# Mutating a minibinder against a DUF7793 protein

The binder covers a surface of helices and neighboring loops on its target, a DUF7793 domain-containing protein from Flavobacteriaceae. Aromatic, aliphatic and polar side chains share this patch. Structures and outcomes alike are computed rather than measured, with each verdict on binding drawn from an assessment of the predicted interface.

Target sequence: MIKRAQNNFAEVWIENDILYFVYAPLENLSLKIAKNLLKLRLSIQNNKGYPILCDLREVIQADKEAMDYLAKEGSVQATAVALLVQYPHTKSTAQFYLSTSIPKVDTEVFEDKLKALEFLSNYPVKN

Starting minibinder, 74 residues: NFKEEAIVAREAKPLTQRMLDYLEEKFPGHKKEVDAFKKEREEILKKYADDAKKKGEALVALFNKMLDWLHANQ

Structure prediction before any mutation:
Amino acid sequence: MIKRAQNNFAEVWIENDILYFVYAPLENLSLKIAKNLLKLRLSIQNNKGYPILCDLREVIQADKEAMDYLAKEGSVQATAVALLVQYPHTKSTAQFYLSTSIPKVDTEVFEDKLKALEFLSNYPVKN
Amino acid sequence: NFKEEAIVAREAKPLTQRMLDYLEEKFPGHKKEVDAFKKEREEILKKYADDAKKKGEALVALFNKMLDWLHANQ
Repeated sequence: MIKRAQNNFAEVWIENDILYFVYAPLENLSLKIAKNLLKLRLSIQNNKGYPILCDLREVIQADKEAMDYLAKEGSVQATAVALLVQYPHTKSTAQFYLSTSIPKVDTEVFEDKLKALEFLSNYPVKN
Repeated sequence: NFKEEAIVAREAKPLTQRMLDYLEEKFPGHKKEVDAFKKEREEILKKYADDAKKKGEALVALFNKMLDWLHANQ
């Protein structure tokens, strides 16, 4: 049975040892939303670390506080993170935060979902 | 697609300003380089005032140019 949960801001599920984290359409990702969604993600992980496909393609922009939070506290129970983006400006924003906030786990930015999954395939689930 | 182009143009403007603010704060000894980036941004906004696609593309390219500079100097 696939572990799955959702709310108004995102859907999260685990399939084939990858945690899929898919944002709903959001004009802005706030710190409050980021904190809410961390709780949602942790609720299905059963205290295990997973490689995470973080699908931001429907997110238009994010607050600095939210990105800093995700780079630090948002790394809990993650073995790696692939950030999937579609807008050039959000790709650039993600690279800026990677360079200045330094997430606690291996994190890369992708426009191609298959390349993101290939990256994550190098990171096992951690008990 | 014109909707995505409008979003990029709208959001890349404050994004480039955020980078400029960061560079100015973190690299006070490089005022000439940061001022050159500010001038380039101003010229892009003037040149492409009525062309969202080219404005967004140019602003993102400028942001990535500043990001490359950041990597080389941090």

Helix 1 of the binder runs across target Tyr87, Glu27, Ile60, Gln61, His89, Thr93, Phe96 and Thr100. Helix 3 follows the target from Pro88 to Ser99. Each trial mutates the current lead, meaning the best design so far, and is compared with it.

## Trial 1: F63Y

Q: What does F63Y, an added hydroxyl in helix 3, do?

A: Predicted binding is far weaker. Binder Phe63 rests against target Ser92 and Phe96, whereas the tyrosine variant cannot be placed reliably. The site may lack room or a hydrogen-bond partner for the hydroxyl.

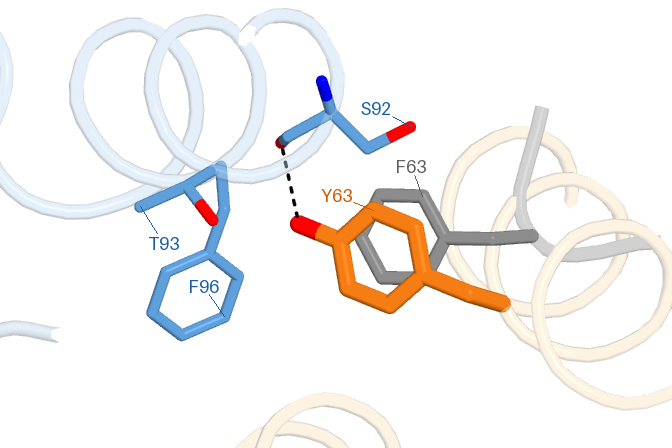
F63Y near target Ser92, Thr93 and Phe96, with the old side chain gray, the new one orange and target residues blue. Dashes in these pictures mark polar contacts in a single prediction; only those that persist from model to model count as bonds in the text.

## Trial 2: L15Y

Q: How does L15Y in helix 1 fare?

A: The variant is much less likely to bind, by the model. Binder Leu15 touches target His89 and Thr93; with tyrosine, no dependable complex emerges. A rigid ring with a polar tip probably fits this space poorly.

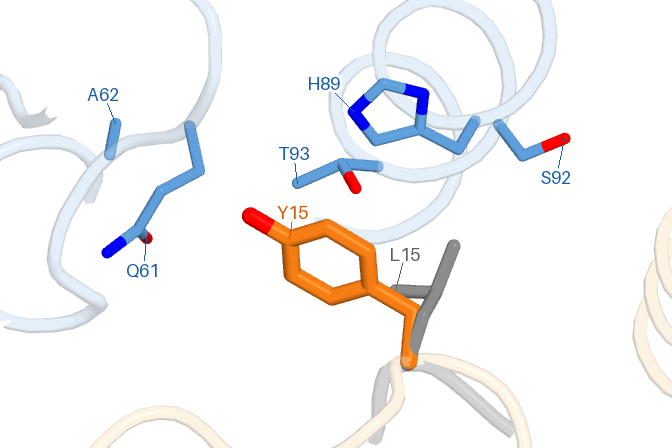
L15Y, overlaid on the current lead's pose, near target His89, Ser92 and Thr93.

## Trial 3: N64E

Q: What follows when N64E adds a negative charge to helix 3?

A: Predicted binding is about the same, so Asn64 stays. Both side chains hydrogen-bond to target Ser92, whose hydroxyl can partner an amide or a carboxylate.

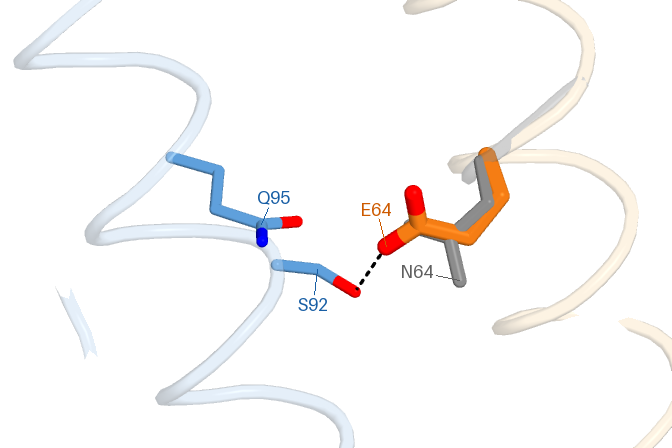
N64E beside target Ser92 and Gln95.

## Trial 4: E11P

Q: What is the effect of E11P in helix 1?

A: The mutation is computed to be highly unfavorable. Binder Glu11 lies against target Ile60, Gln61 and His89, near the like-charged Glu27. Proline removes the charge, yet the binder's placement becomes uncertain. Lacking a backbone amide hydrogen, proline probably distorts the helix.

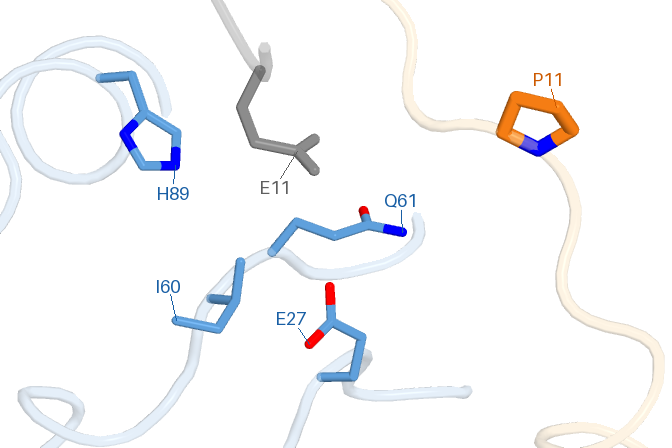
E11P, overlaid on the current lead's pose, with target Glu27, Ile60, Gln61 and His89.

## Trial 5: L67H

Q: How does the design respond to L67H in helix 3?

A: It is about as likely to bind, by the model, and Leu67 is retained. Histidine preserves leucine's contact with target Gln95 and adds hydrogen bonds to that residue's backbone and to target Ser99. These may only repay the cost of shedding water.

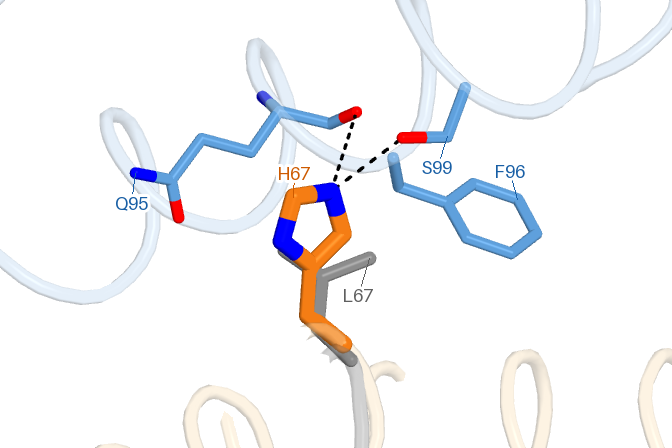
L67H with target Gln95, Phe96 and Ser99.

## Trial 6: L67P

Q: What about L67P at the same position?

A: Predicted binding is much weaker. Binder Leu67 leans on target Gln95, but the proline variant has no trustworthy bound arrangement. Since histidine is tolerated here, a disturbed helix is a likelier cause than the loss of leucine itself.

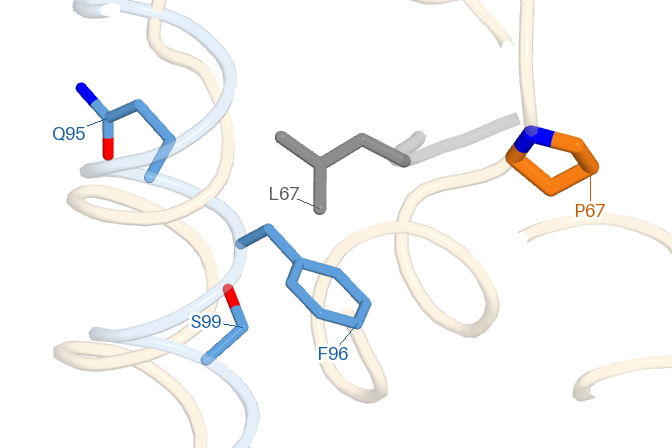
L67P, overlaid on the current lead's pose, near target Gln95, Phe96 and Ser99.

## Trial 7: R18L

Q: What happens when R18L trades a charge for a hydrocarbon in helix 1?

A: Predicted binding is stronger, and this variant becomes the current lead. Binder Arg18 has no lasting target partner, while Leu18 settles against target Phe96, plausibly shielding its nonpolar ring from water. Elsewhere, binder Tyr22 gains target Lys64, while binder Ile7, Arg10 and Glu11 lose their contacts with target Ile60, Glu27 and Gln61, respectively.

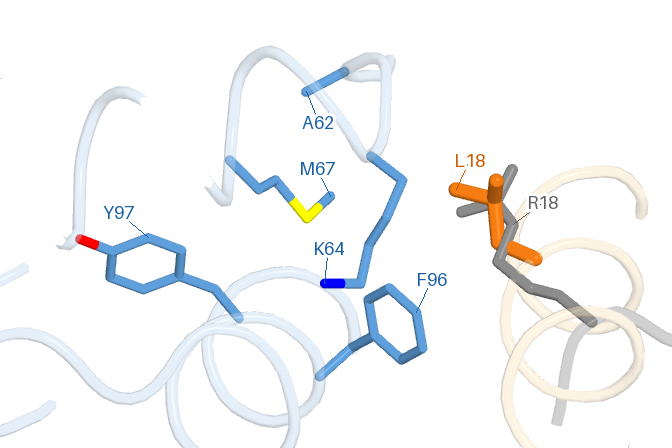
R18L among target Lys64, Met67, Phe96 and Tyr97.

## Trial 8: E11A

Q: With Leu18 in place, what does E11A do in helix 1?

A: It is computed to be highly favorable and joins R18L in the current lead. Ala11 keeps contact with target Ile60 and His89, though glutamate's hydrogen bond to His89 is gone. Binder Arg10 also regains its salt bridge to target Glu27. The likely benefit is removing a partly buried charge while preserving the helix.

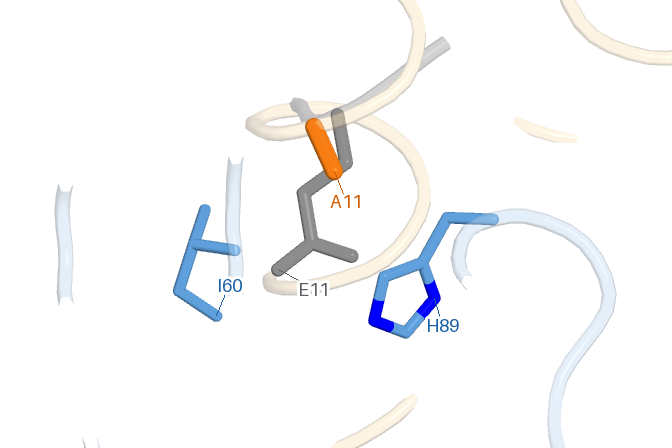
E11A beside target Ile60 and His89.

## Trial 9: R10Q

Q: What comes of neutralizing a helix 1 charge with R10Q?

A: Predicted binding hardly moves, and the current lead stands. Arginine's salt bridge to target Glu27 gives way to glancing contacts with target Glu27, Ile60 and Gln61. The bridge seems to contribute little, perhaps because water competes for both charges.

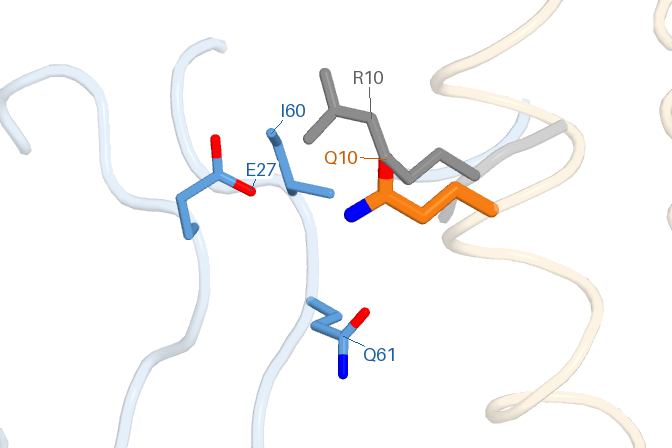
R10Q near target Glu27, Ile60 and Gln61.

## Trial 10: L70K

Q: How does L70K in helix 3 compare?

A: It is computed to be roughly neutral and is not kept. Binder Leu70 only grazes target Ser99 and Thr100. Lysine lies against Ser99 and hydrogen-bonds to its backbone and side chain, but these bonds may simply replace ones made with water.

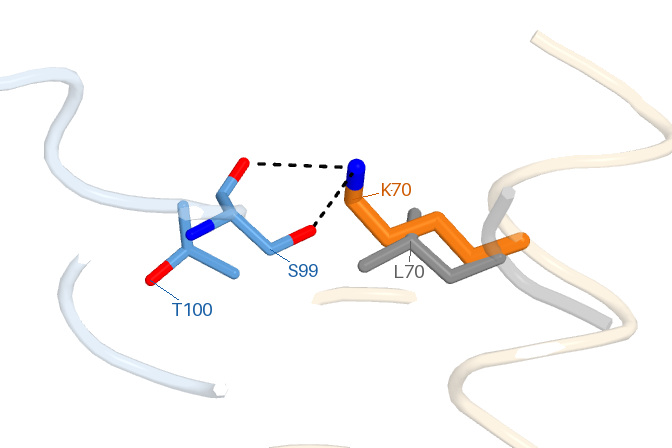
L70K beside target Ser99 and Thr100.

## Trial 11: E4S

Q: What does E4S do near the start of helix 1?

A: Binding is about equally likely, by the model, so Glu4 remains. Glutamate reaches target Tyr87, while the shorter serine makes no persistent contact. This peripheral interaction appears dispensable.

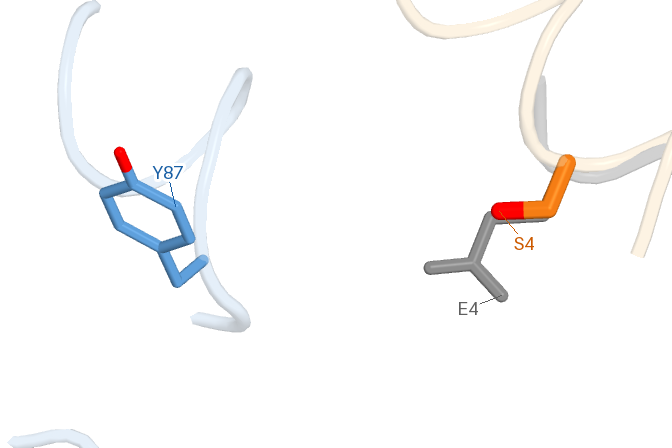
E4S with target Tyr87.

## Trial 12: L15H

Q: What results from L15H in helix 1?

A: Predicted binding is weaker, and Leu15 stays. In the current lead, leucine fits against target Ser92, Thr93 and Phe96. Histidine instead touches target His89 and hydrogen-bonds to its backbone and to Thr93. Binder Ile7, Leu18 and Val60 gain target Tyr87, Lys64 and His89, respectively, while binder Ala11 loses target Ile60. The new contacts apparently cannot replace leucine's nonpolar fit.

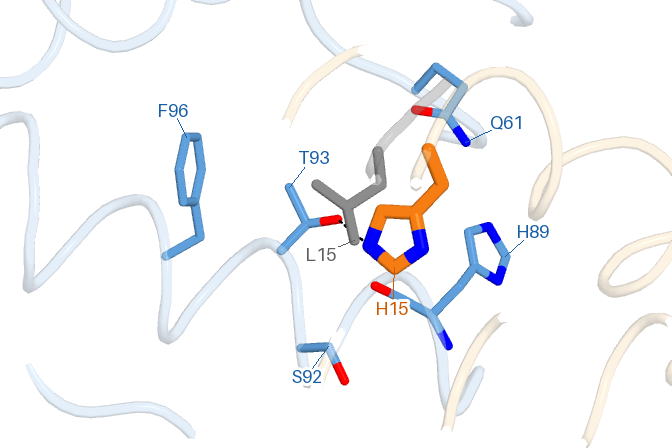
L15H among target His89, Ser92, Thr93 and Phe96.

## Trial 13: R10K

Q: What if R10K swaps one positive side chain for another?

A: The computed outcome is essentially unchanged, as is the current lead. Lysine's amine forms a salt bridge to target Glu27, much as arginine does.

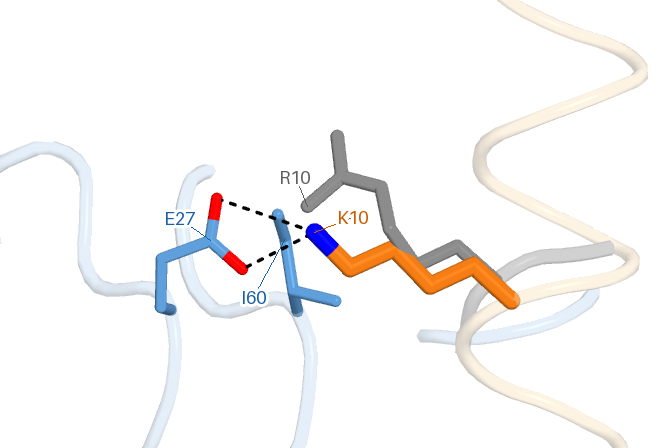
R10K near target Glu27 and Ile60.

## Trial 14: R10E

Q: And if R10E reverses that charge?

A: Predicted binding again holds level, and Arg10 is retained. Glu10 gives up the bridge to target Glu27 and merely brushes target Gln61, further suggesting that charge matters little here.

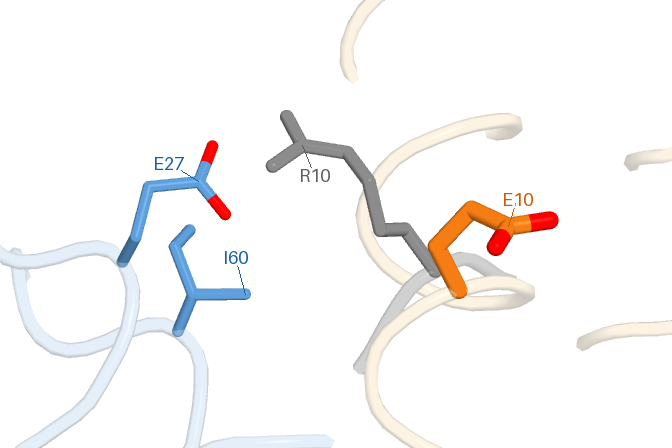
R10E with target Glu27 and Ile60.

## Trial 15: V8T

Q: How does V8T, which introduces a hydroxyl in helix 1, turn out?

A: The model finds binding about as likely, so Val8 stays. Valine skims target Pro88 and His89, and the similarly shaped threonine skims only His89. Such light contact probably makes few demands on polarity.

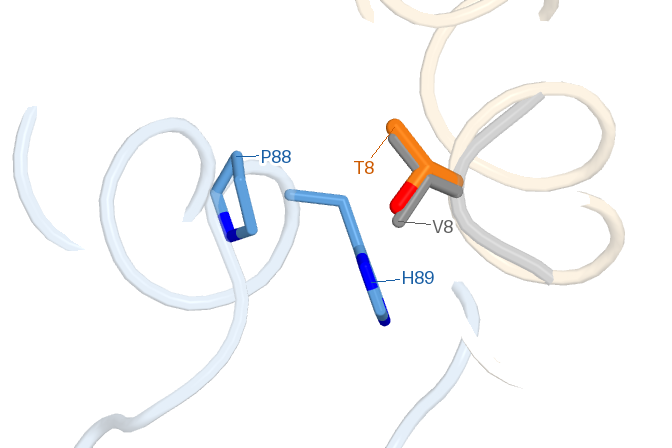
V8T beside target Pro88 and His89.

## Trial 16: L18V

Q: What follows from shortening a helix 1 side chain with L18V?

A: Predicted binding is similar, and Leu18 remains. Valine still supplies a nonpolar partner for target Phe96. Binder Ile7 gains target Ile60 and Tyr87, and binder Val8 gains target His89. Meanwhile binder Pro14 loses target Gln61, and binder Leu15 loses target Ser92 and Phe96. These shifts may offset one another.

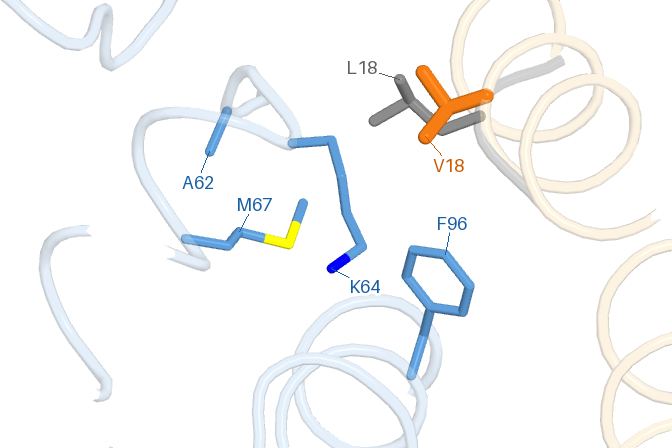
L18V near target Lys64, Met67 and Phe96.

## Trial 17: A11N

Q: What does an amide do in helix 1, through A11N?

A: The mutation is computed to be about neutral and is not adopted. Alanine touches target Ile60 and His89; asparagine retains His89 and hydrogen-bonds to target Thr93 and the Ile60 backbone. Binder Ile7 also gains target Ile60. Modest, uncharged polarity seems acceptable when it finds partners.

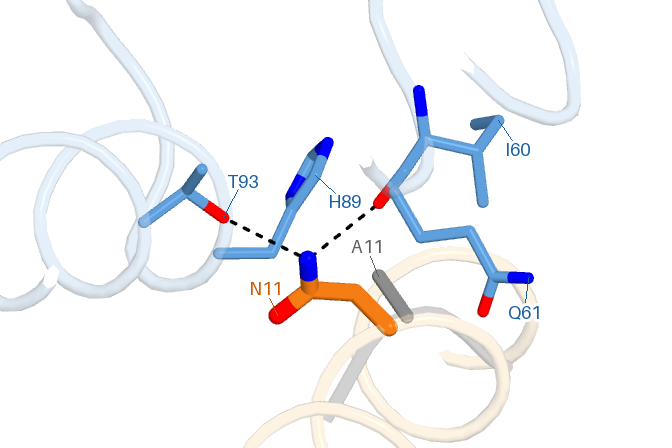
A11N among target Ile60, Gln61, His89 and Thr93.

## Trial 18: L18F

Q: How does the aromatic mutation L18F fare?

A: There is little change in predicted binding, so leucine is kept. Phe18 maintains the contact with target Phe96 and adds target Asp63. Binder Ile7 gains target Ile60, while binder Tyr22 loses target Phe96. Nonpolar character appears to matter more than size at position 18.

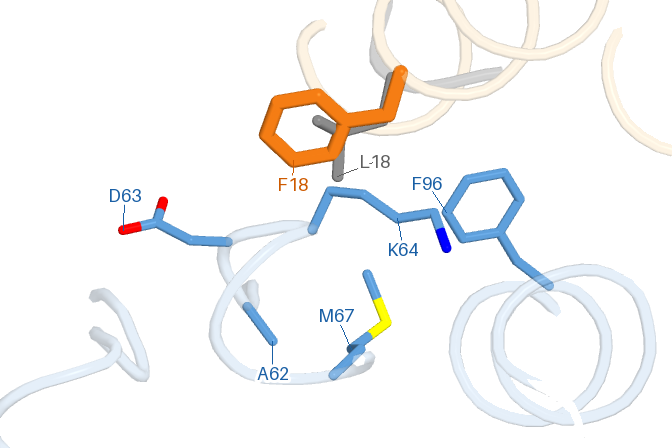
L18F beside target Asp63, Lys64, Met67 and Phe96.

## Trial 19: A12M

Q: What happens when A12M lengthens a side chain in helix 1?

A: The variant is more likely to bind, by the model, and becomes the current lead. Binder Ala12 has no consistent contact, whereas Met12 reaches target His89 and Ser92, probably filling unused space with its flexible chain. Binder Ile7 gains target Ile60, while binder Tyr22 and Val60 lose target Phe96 and Pro88, respectively.

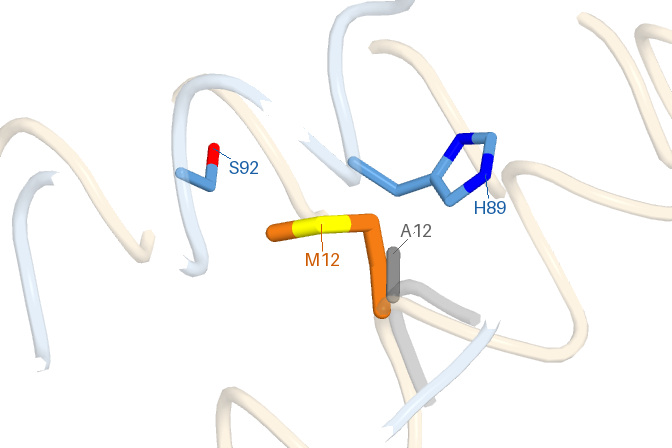
A12M with target His89 and Ser92.

## The design with R18L, E11A and A12M

The best design overall carries these three mutations, and its sequence is: NFKEEAIVARAMKPLTQLMLDYLEEKFPGHKKEVDAFKKEREEILKKYADDAKKKGEALVALFNKMLDWLHANQ

Its predicted binding is far stronger than the starting design's, and its interface is modelled with confidence.

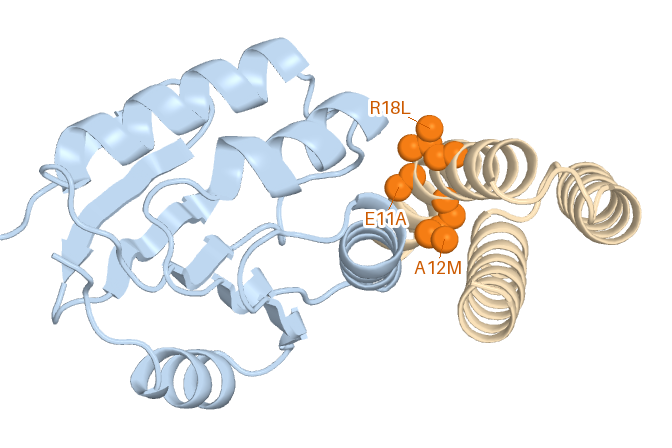
The whole final complex, with the target pale blue, the binder pale orange and side chains that differ from the start as orange spheres.

## What this target wants from a binder

The predictions favor nonpolar packing along target His89, Ser92 and Phe96. Binder Leu15 and Phe63 appear central, with Met12 extending the covered area. Binder position 18 suits a hydrophobic partner for target Phe96, and leucine, valine and phenylalanine serve about equally. Position 11, facing target Ile60 and His89, favors a compact, uncharged residue such as alanine or asparagine.

Binder positions 4, 8, 10, 64 and 70 tolerate the substitutions tried, and position 67 accepts histidine. Neither extra hydrogen bonds to target Ser99 nor the salt bridge to target Glu27 brings a clear predicted advantage.

The predictions argue against glutamate at binder position 11, arginine at 18, tyrosine or histidine at 15, tyrosine at 63, and proline at the helical positions 11 and 67. They favor intact helices whose nonpolar side chains fit closely against the target.